Scientist: How does a small helical binder hold on to a site that mixes charged side chains with exposed hydrophobic groups and backbone? The target is a NUDIX hydrolase from Paenibacillaceae.

Its sequence is: MSTEKRVSVAHVFLIREGRILLLKRQNTGHEDGLYGLPAGKIERGETAPAAAMREVREECGVTIEPANLRMTGVWQIGASEEGEDERIDFFFETECWDGEPVNLEPDKCAELYWCPADELPQETVPFIKEAWSRSRRGYGYGSFGMGEAPNSFDALPEKRD

The 63-residue minibinder starts as: QDFREIVLRAFLRKLRKGMSFEKAMAIMERVLRNYRDIDEEERAEALALFEELGREFLERRRR

Modelled complex:
């Protein structure tokens, strides 16, 4: 007997002086060569904010105080291939942390890149680009890869709100 | 905040998760090489510390 399950992931936008920190994926088996965020699966018994703080510390070596972490979105991500898990991804942001980001996982991260927030590379994981854009417009929910309307809330046209 | 403490914890975490000592050391050497605020002597000292503490960590697990 199976119950439909979702994988949950926490992502963090680290923001400094109009830039956000991106991590270039390598040797992960999925979306390699694209920029992503500090992120990882939420563990058993762990809340989404706790996972966000833990993943940033493990991947970049910086510490975020809970009072400085703000959730900016919840996203439903469809499976792109048969056998992949559908996900519920939480996005957080902060402008305050202790330490300077360091690439602590060079086998899975080719580089850290402080990207101008209004010029995310085309080589960025698509739902991350949409999550950033939508959060700046005040939308807290999004979906990606969930088919067509009325089920899909993938992307809002930038000029049609 | 303390760079040496941060990288040491990352090193020990890799060992705790089952990565071989040699692979973990190679990865941490890359981390230290990419860190621009330490010189060659500081890097060598950090690697020597990782060697000592990592061997001690693994020895403790075998008991």
């Amino acid at each position: 007997m199976s119950t439909e399950k979702r994988v949950s992931v926490a992502h963090v936008f680290l923001i400094r002086e109009g830039r956000i920190l991106l991590l270039k994926r390598q040797n992960t088996g999925h979306e390699d060569g694209l920029y992503g965020l500090p992120a990882g699966k939420i563990e058993r018994g762990e809340t989404a904010p706790a996972a966000a703080m833990r993943e940033v510390r493990e991947e970049c070596g910086v510490t975020i105080e809970p009072a400085n972490l703000r959730m900016t979105g919840v996203w439903q991500i469809g499976a792109s291939e048969e056998g992949e898990d559908e996900r519920i991804d939480f996005f957080f942001e902060t402008e305050c942390w202790d330490g300077e980001p360091v690439n602590l996982e060079p086998d899975k991260c080719a580089e850290l890149y402080w990207c101008p927030a209004d010029e995310l590379p085309q080589e960025t994981v698509p739902f991350i680009k949409e999550a950033w854009s939508r959060s700046r417009r005040g939308y807290g929910y999004g979906s990606f890869g969930m088919g067509e309307a009325p089920n899909s809330f993938d992307a809002l046209p930038e000029k049609r709100d | 905040q303390d760079f040496r403490e941060i990288v040491l914890r990352a090193f020990l975490r890799k060992l705790r998760k089952g990565m071989s000592f040699e692979k973990a050391m190679a990865i941490m050497e890359r981390v230290l090489r990419n860190y621009r605020d330490i010189d060659e002597e500081e890097r060598a000292e950090a690697l020597a510390l990782f060697e000592e503490l990592g061997r001690e960590f693994l020895e403790r697990r075998r008991r």

Colleague: It has to cover nonpolar surface while giving partners to the polar groups it shields from water. The site spans R57 and E58 on a target helix, plus loop residues G61 and V102 through D107. The binder faces it mainly with its first two helices. All the structures and outcomes here are computed, not measured.

Scientist: What does the first step, A10->W in binder helix 1, do?

Colleague: It is inferior by the score to the parent sequence, meaning the best design so far. Alanine rests against target L104, whereas the tryptophan variant has no reliably predicted bound position. The large ring may not fit.

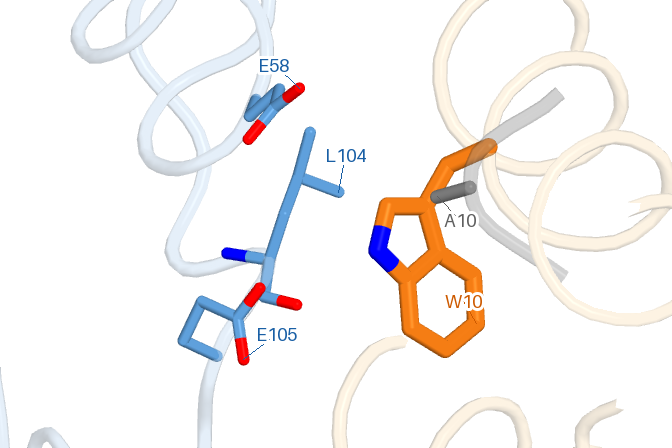
A10->W near target E58, L104 and E105, with the old side chain gray, the new one orange and target residues blue. These views use one predicted model apiece and draw its polar contacts as dashes; the text goes by what most predictions agree on, which may be fewer bonds.

Scientist: And V31->F, in helix 2?

Colleague: That swap is also inferior by the score. Valine sits against target L104 and P106, and with phenylalanine the binder's placement becomes uncertain. An aromatic ring is probably too bulky there.

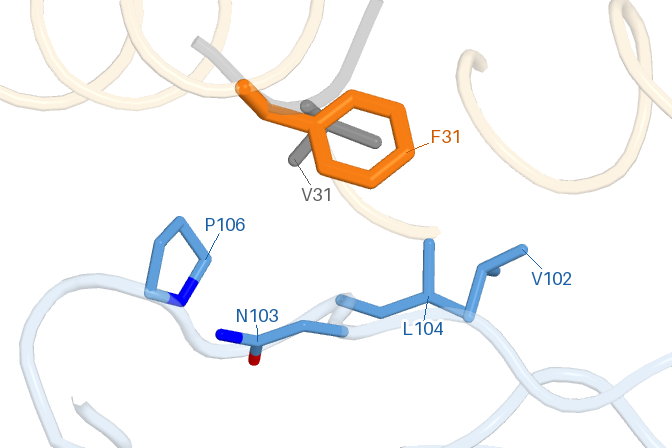
V31->F beside target V102, N103, L104 and P106.

Scientist: What about its neighbour, R30->Q?

Colleague: This one is superior by the score and becomes the parent sequence. Arginine lies against target P106 and hydrogen-bonds to its backbone. Glutamine keeps only the packing, and binder K14 also loses a salt bridge to target E105. These contacts don't explain the gain.

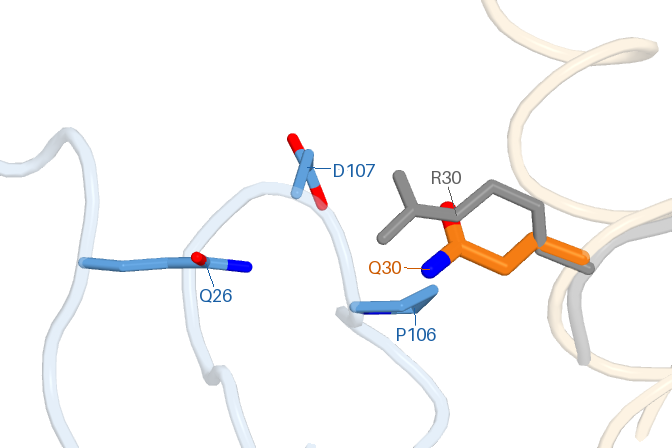
R30->Q with target Q26, P106 and D107.

Scientist: How does V31->G fare on that background?

Colleague: By the score it is far inferior. Glycine removes the side chain that meets target L104 and P106, and no dependable complex is predicted. It may also loosen the helix. Together with phenylalanine, it suggests that this position needs a modest amount of hydrophobic bulk.

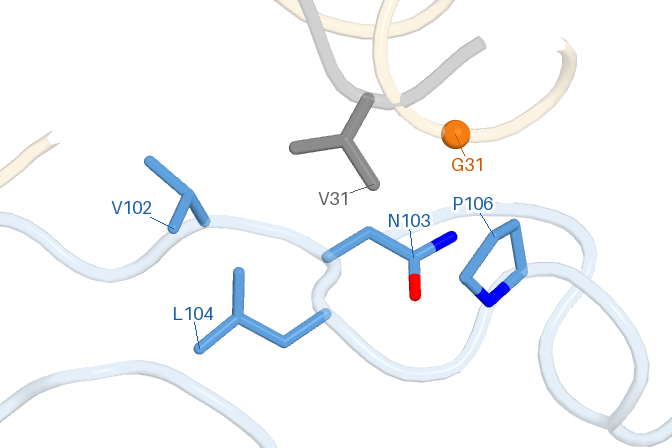
V31->G facing target V102, N103, L104 and P106.

Scientist: What happens with I6->Q in helix 1?

Colleague: The variant is inferior by the score. Isoleucine covers target G61 and L104, while glutamine instead hydrogen-bonds to the backbone of target G61 and E100. Binder R13 loses its hydrogen bond to target E58's backbone and ends up near the like-charged target R57, and binder Y35 leaves target V102. The new bonds apparently don't repay those costs.

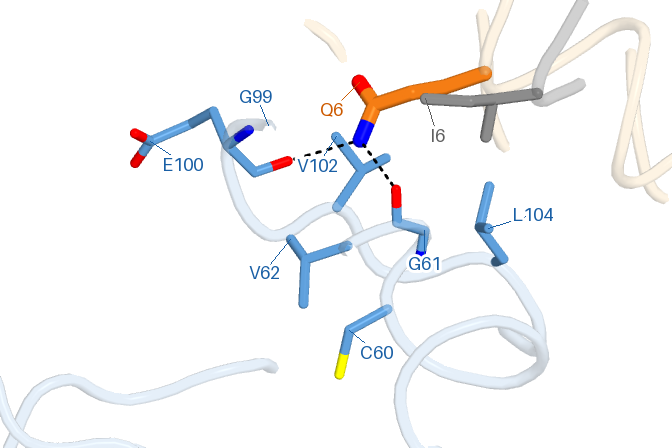
I6->Q among target residues including G61, E100, V102 and L104.

Scientist: And V7->D, one residue along?

Colleague: Far inferior by the score. Valine only grazes target L104, yet the aspartate variant can't be placed with confidence. A charge beside that leucine may be costly, or aspartate may destabilize the binder's own fold.

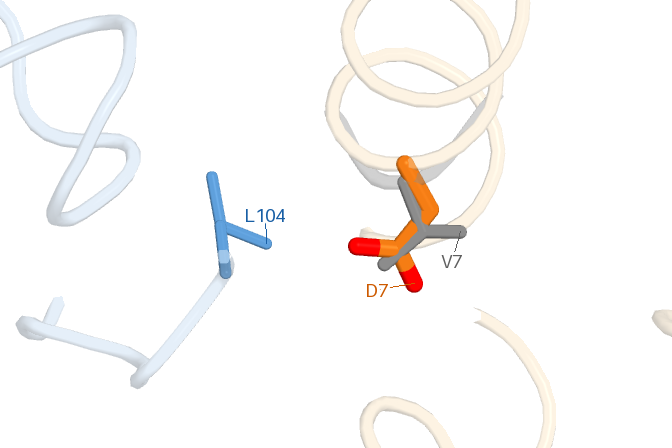
V7->D near target L104, with the variant overlaid on the earlier design's pose.

Scientist: What does A10->I give?

Colleague: A design far inferior by the score. Alanine's contact with target L104 gives way to an uncertain binding arrangement. Isoleucine branches close to the backbone and may keep the helix from approaching the target loop.

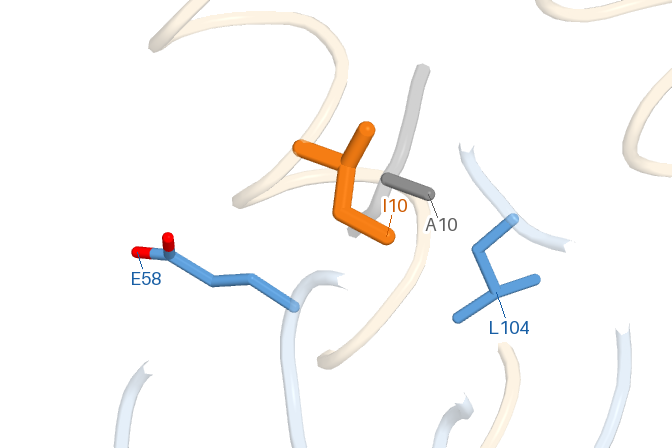
A10->I alongside target E58 and L104.

Scientist: How about E45->A, in helix 3?

Colleague: The score is about level, so the parent sequence stays. Neither residue makes a lasting contact with the target. Binder I6 loses its contact with target G61, at no evident cost.

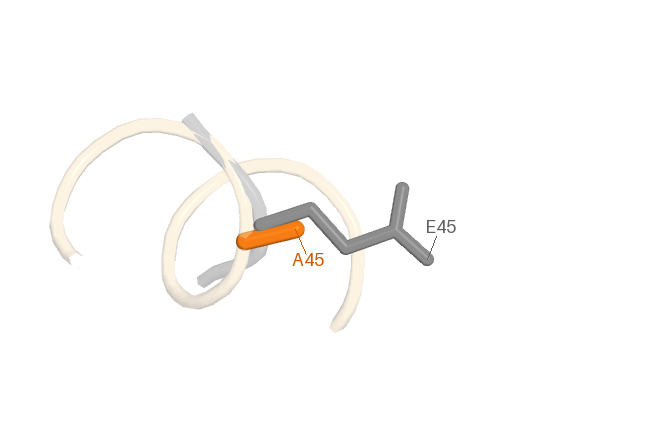
E45->A, with no target residue close enough to be drawn.

Scientist: Back in helix 1, what comes of I6->T?

Colleague: It is comparable by the score, and isoleucine is retained. Threonine touches target G61 and L104 just as isoleucine does. Both branch at the beta carbon, unlike glutamine, so that compact shape may matter more than being wholly nonpolar.

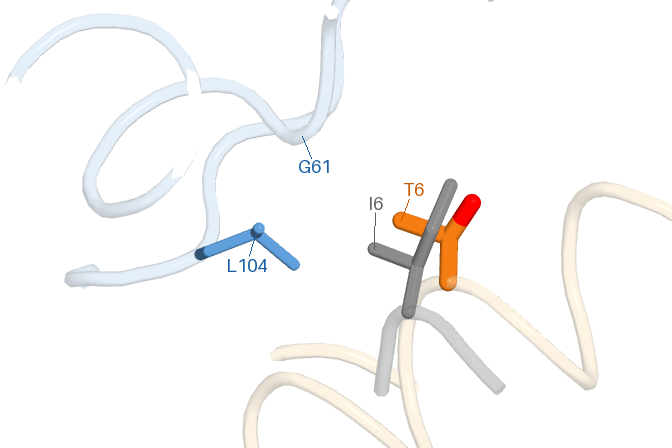
I6->T next to target G61 and L104.

Scientist: And R13->K, further along that helix?

Colleague: The score is essentially unchanged, so arginine stays. Both side chains lie against target E58. Lysine gives up arginine's hydrogen bond to that residue's backbone but forms salt bridges with target E58 and E105, which looks like an even trade.

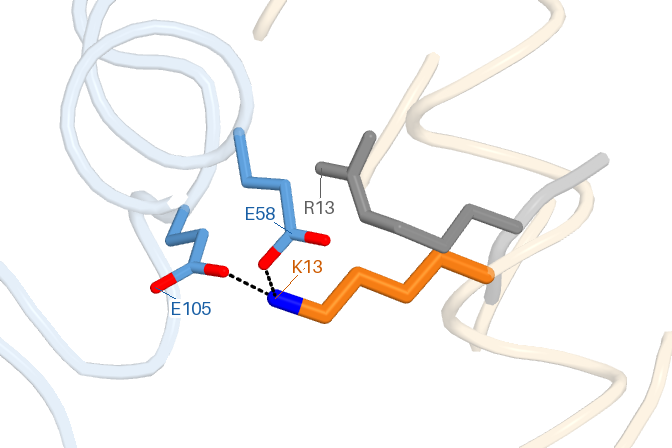
R13->K with target E58 and E105.

Scientist: Where does A10->L land?

Colleague: It is far inferior by the score. Alanine fits against target L104, but leucine yields no trustworthy bound structure. Leucine suits helices well, so crowding is the likelier explanation shared by all three larger residues. Size alone doesn't explain why tryptophan suffers least.

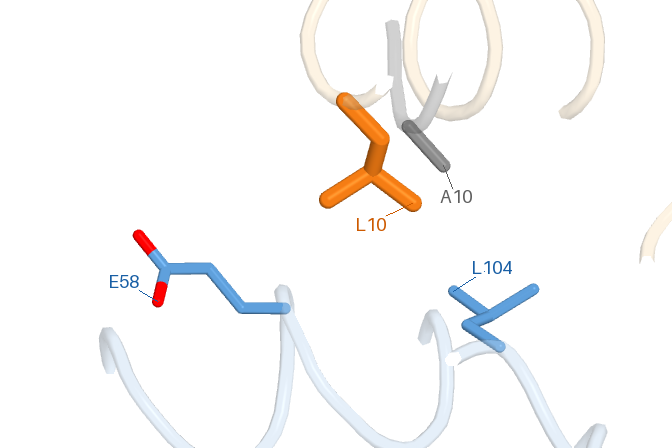
A10->L near target E58 and L104.

Scientist: What about reversing a charge in helix 1 with R9->E?

Colleague: That step is superior by the score and is carried forward. In the parent sequence, arginine has no stable target contact, and in the starting design it sits near the positive target R57. Glutamate forms a salt bridge with R57, so the gain plausibly comes from pairing opposite charges.

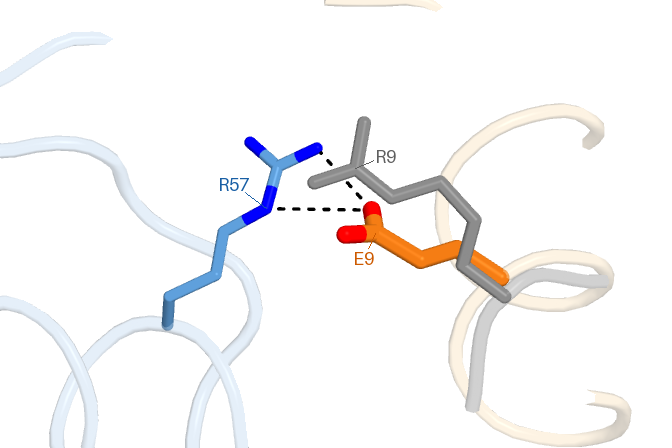
R9->E beside target R57.

Scientist: And shortening that side chain, E9->D?

Colleague: The two are roughly tied by the score, and glutamate remains. Aspartate only brushes target R57, so the salt bridge itself seems dispensable. Removing the positive charge, or having a negative one nearby, may be what counts.

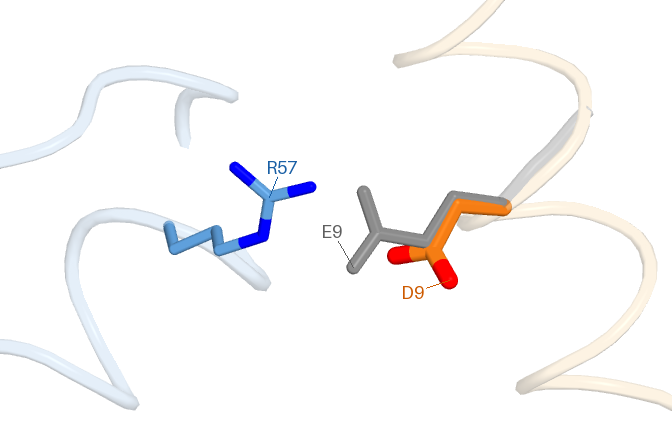
E9->D with target R57.

Scientist: How does I27->V in helix 2 compare?

Colleague: It is on a par by the score, leaving isoleucine in place. Valine still reaches target P106 and D107, so isoleucine's extra carbon appears to add little.

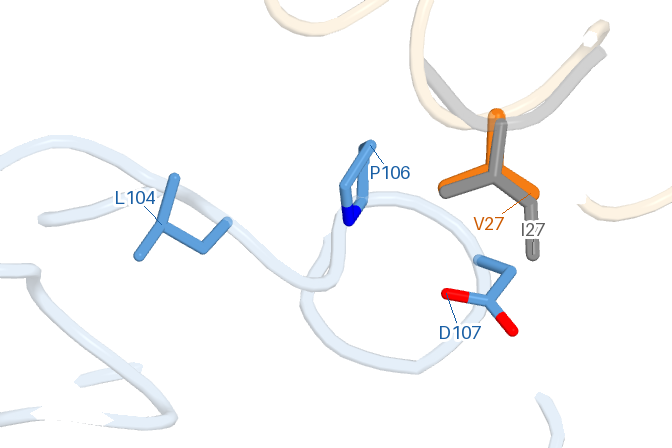
I27->V facing target L104, P106 and D107.

Scientist: What does R36->P do in the loop after helix 2?

Colleague: It makes the design superior by the score, and proline joins the parent sequence. Arginine has no consistent target partner, whereas proline settles against target V102. A salt bridge between binder K17 and target E58 is lost. The added nonpolar contact, perhaps with a stiffer loop, seems to outweigh that.

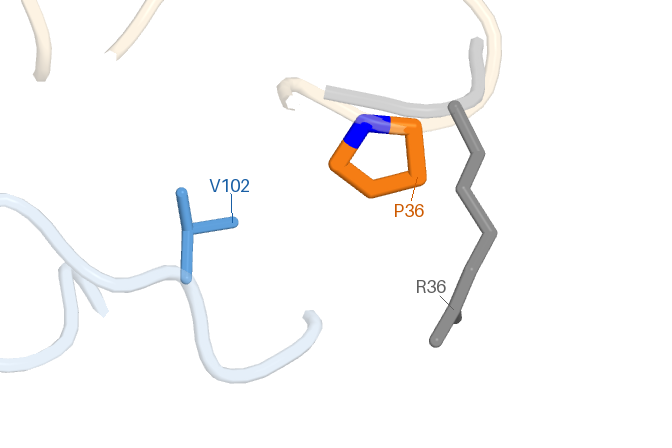
R36->P near target V102, with the old binder overlaid on the new pose.

Scientist: And D39->T, also in a loop?

Colleague: No real difference by the score, so aspartate stays. Neither side chain engages the target steadily, which fits that result.

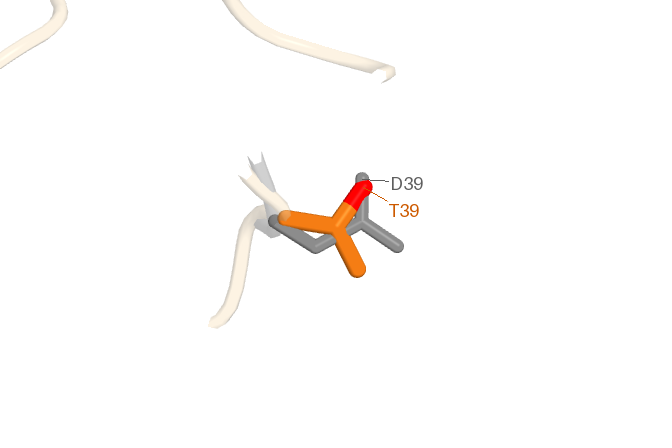
D39->T, with no target residue near enough to show.

Scientist: What follows from I27->H?

Colleague: The result is inferior by the score. Histidine keeps isoleucine's contacts with target P106 and D107, but others shift. Binder K14 gains a salt bridge with target D107 while losing its hydrogen bond to target L104's backbone, and binder P36 comes off target V102. The polar ring may nudge the binder out of position in a way valine does not.

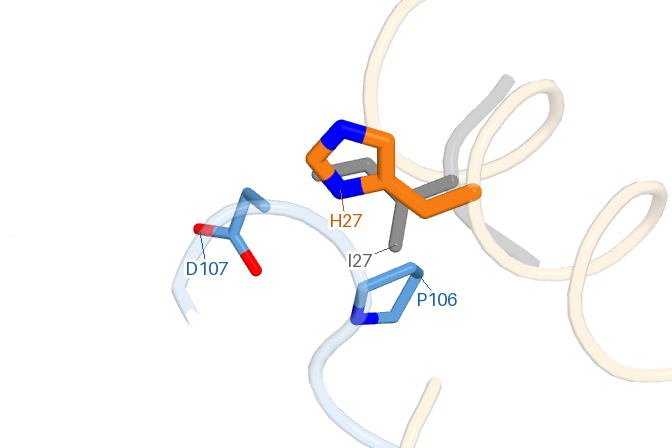
I27->H alongside target P106 and D107.

Scientist: Which design is best overall?

Colleague: The one carrying R30->Q, R9->E and R36->P. It is far superior to the start by the score, and its interface is predicted with confidence.

Its sequence is: QDFREIVLEAFLRKLRKGMSFEKAMAIMEQVLRNYPDIDEEERAEALALFEELGREFLERRRR

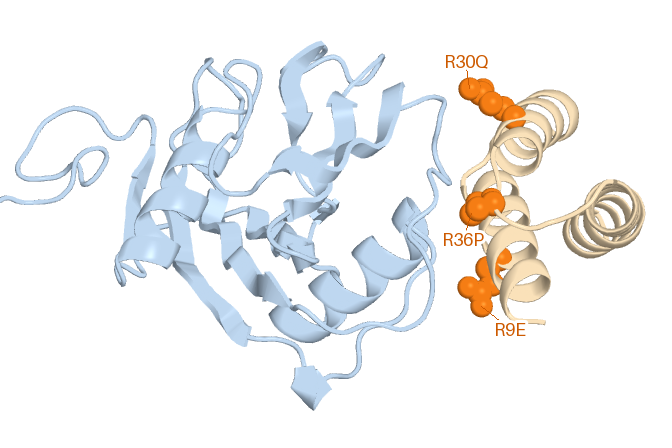
The whole final complex, with the target pale blue, the binder pale orange and side chains that differ from the start as orange spheres.

Scientist: So what does this target want from a binder?

Colleague: The predictions favor compact, mostly nonpolar side chains over its loops. Target L104 is covered by binder I6, A10 and V31. Position 10 does best with alanine, position 31 with valine, and position 6 accepts isoleucine or threonine. Around target P106, the binder does well with isoleucine or valine at 27 and glutamine at 30, while binder Y35 and P36 cover target V102.

Polar contacts surround that patch. Binder E5 and E9 pair with target R57, and either acid serves at 9. Arginine or lysine at 13 suits target E58, and binder K14 hydrogen-bonds to target L104's backbone.

The predictions disfavor bulk at binder position 10, glycine or phenylalanine at 31, aspartate at 7, glutamine at 6, histidine at 27, and arginine at 9, where it faces the target's own positive charge.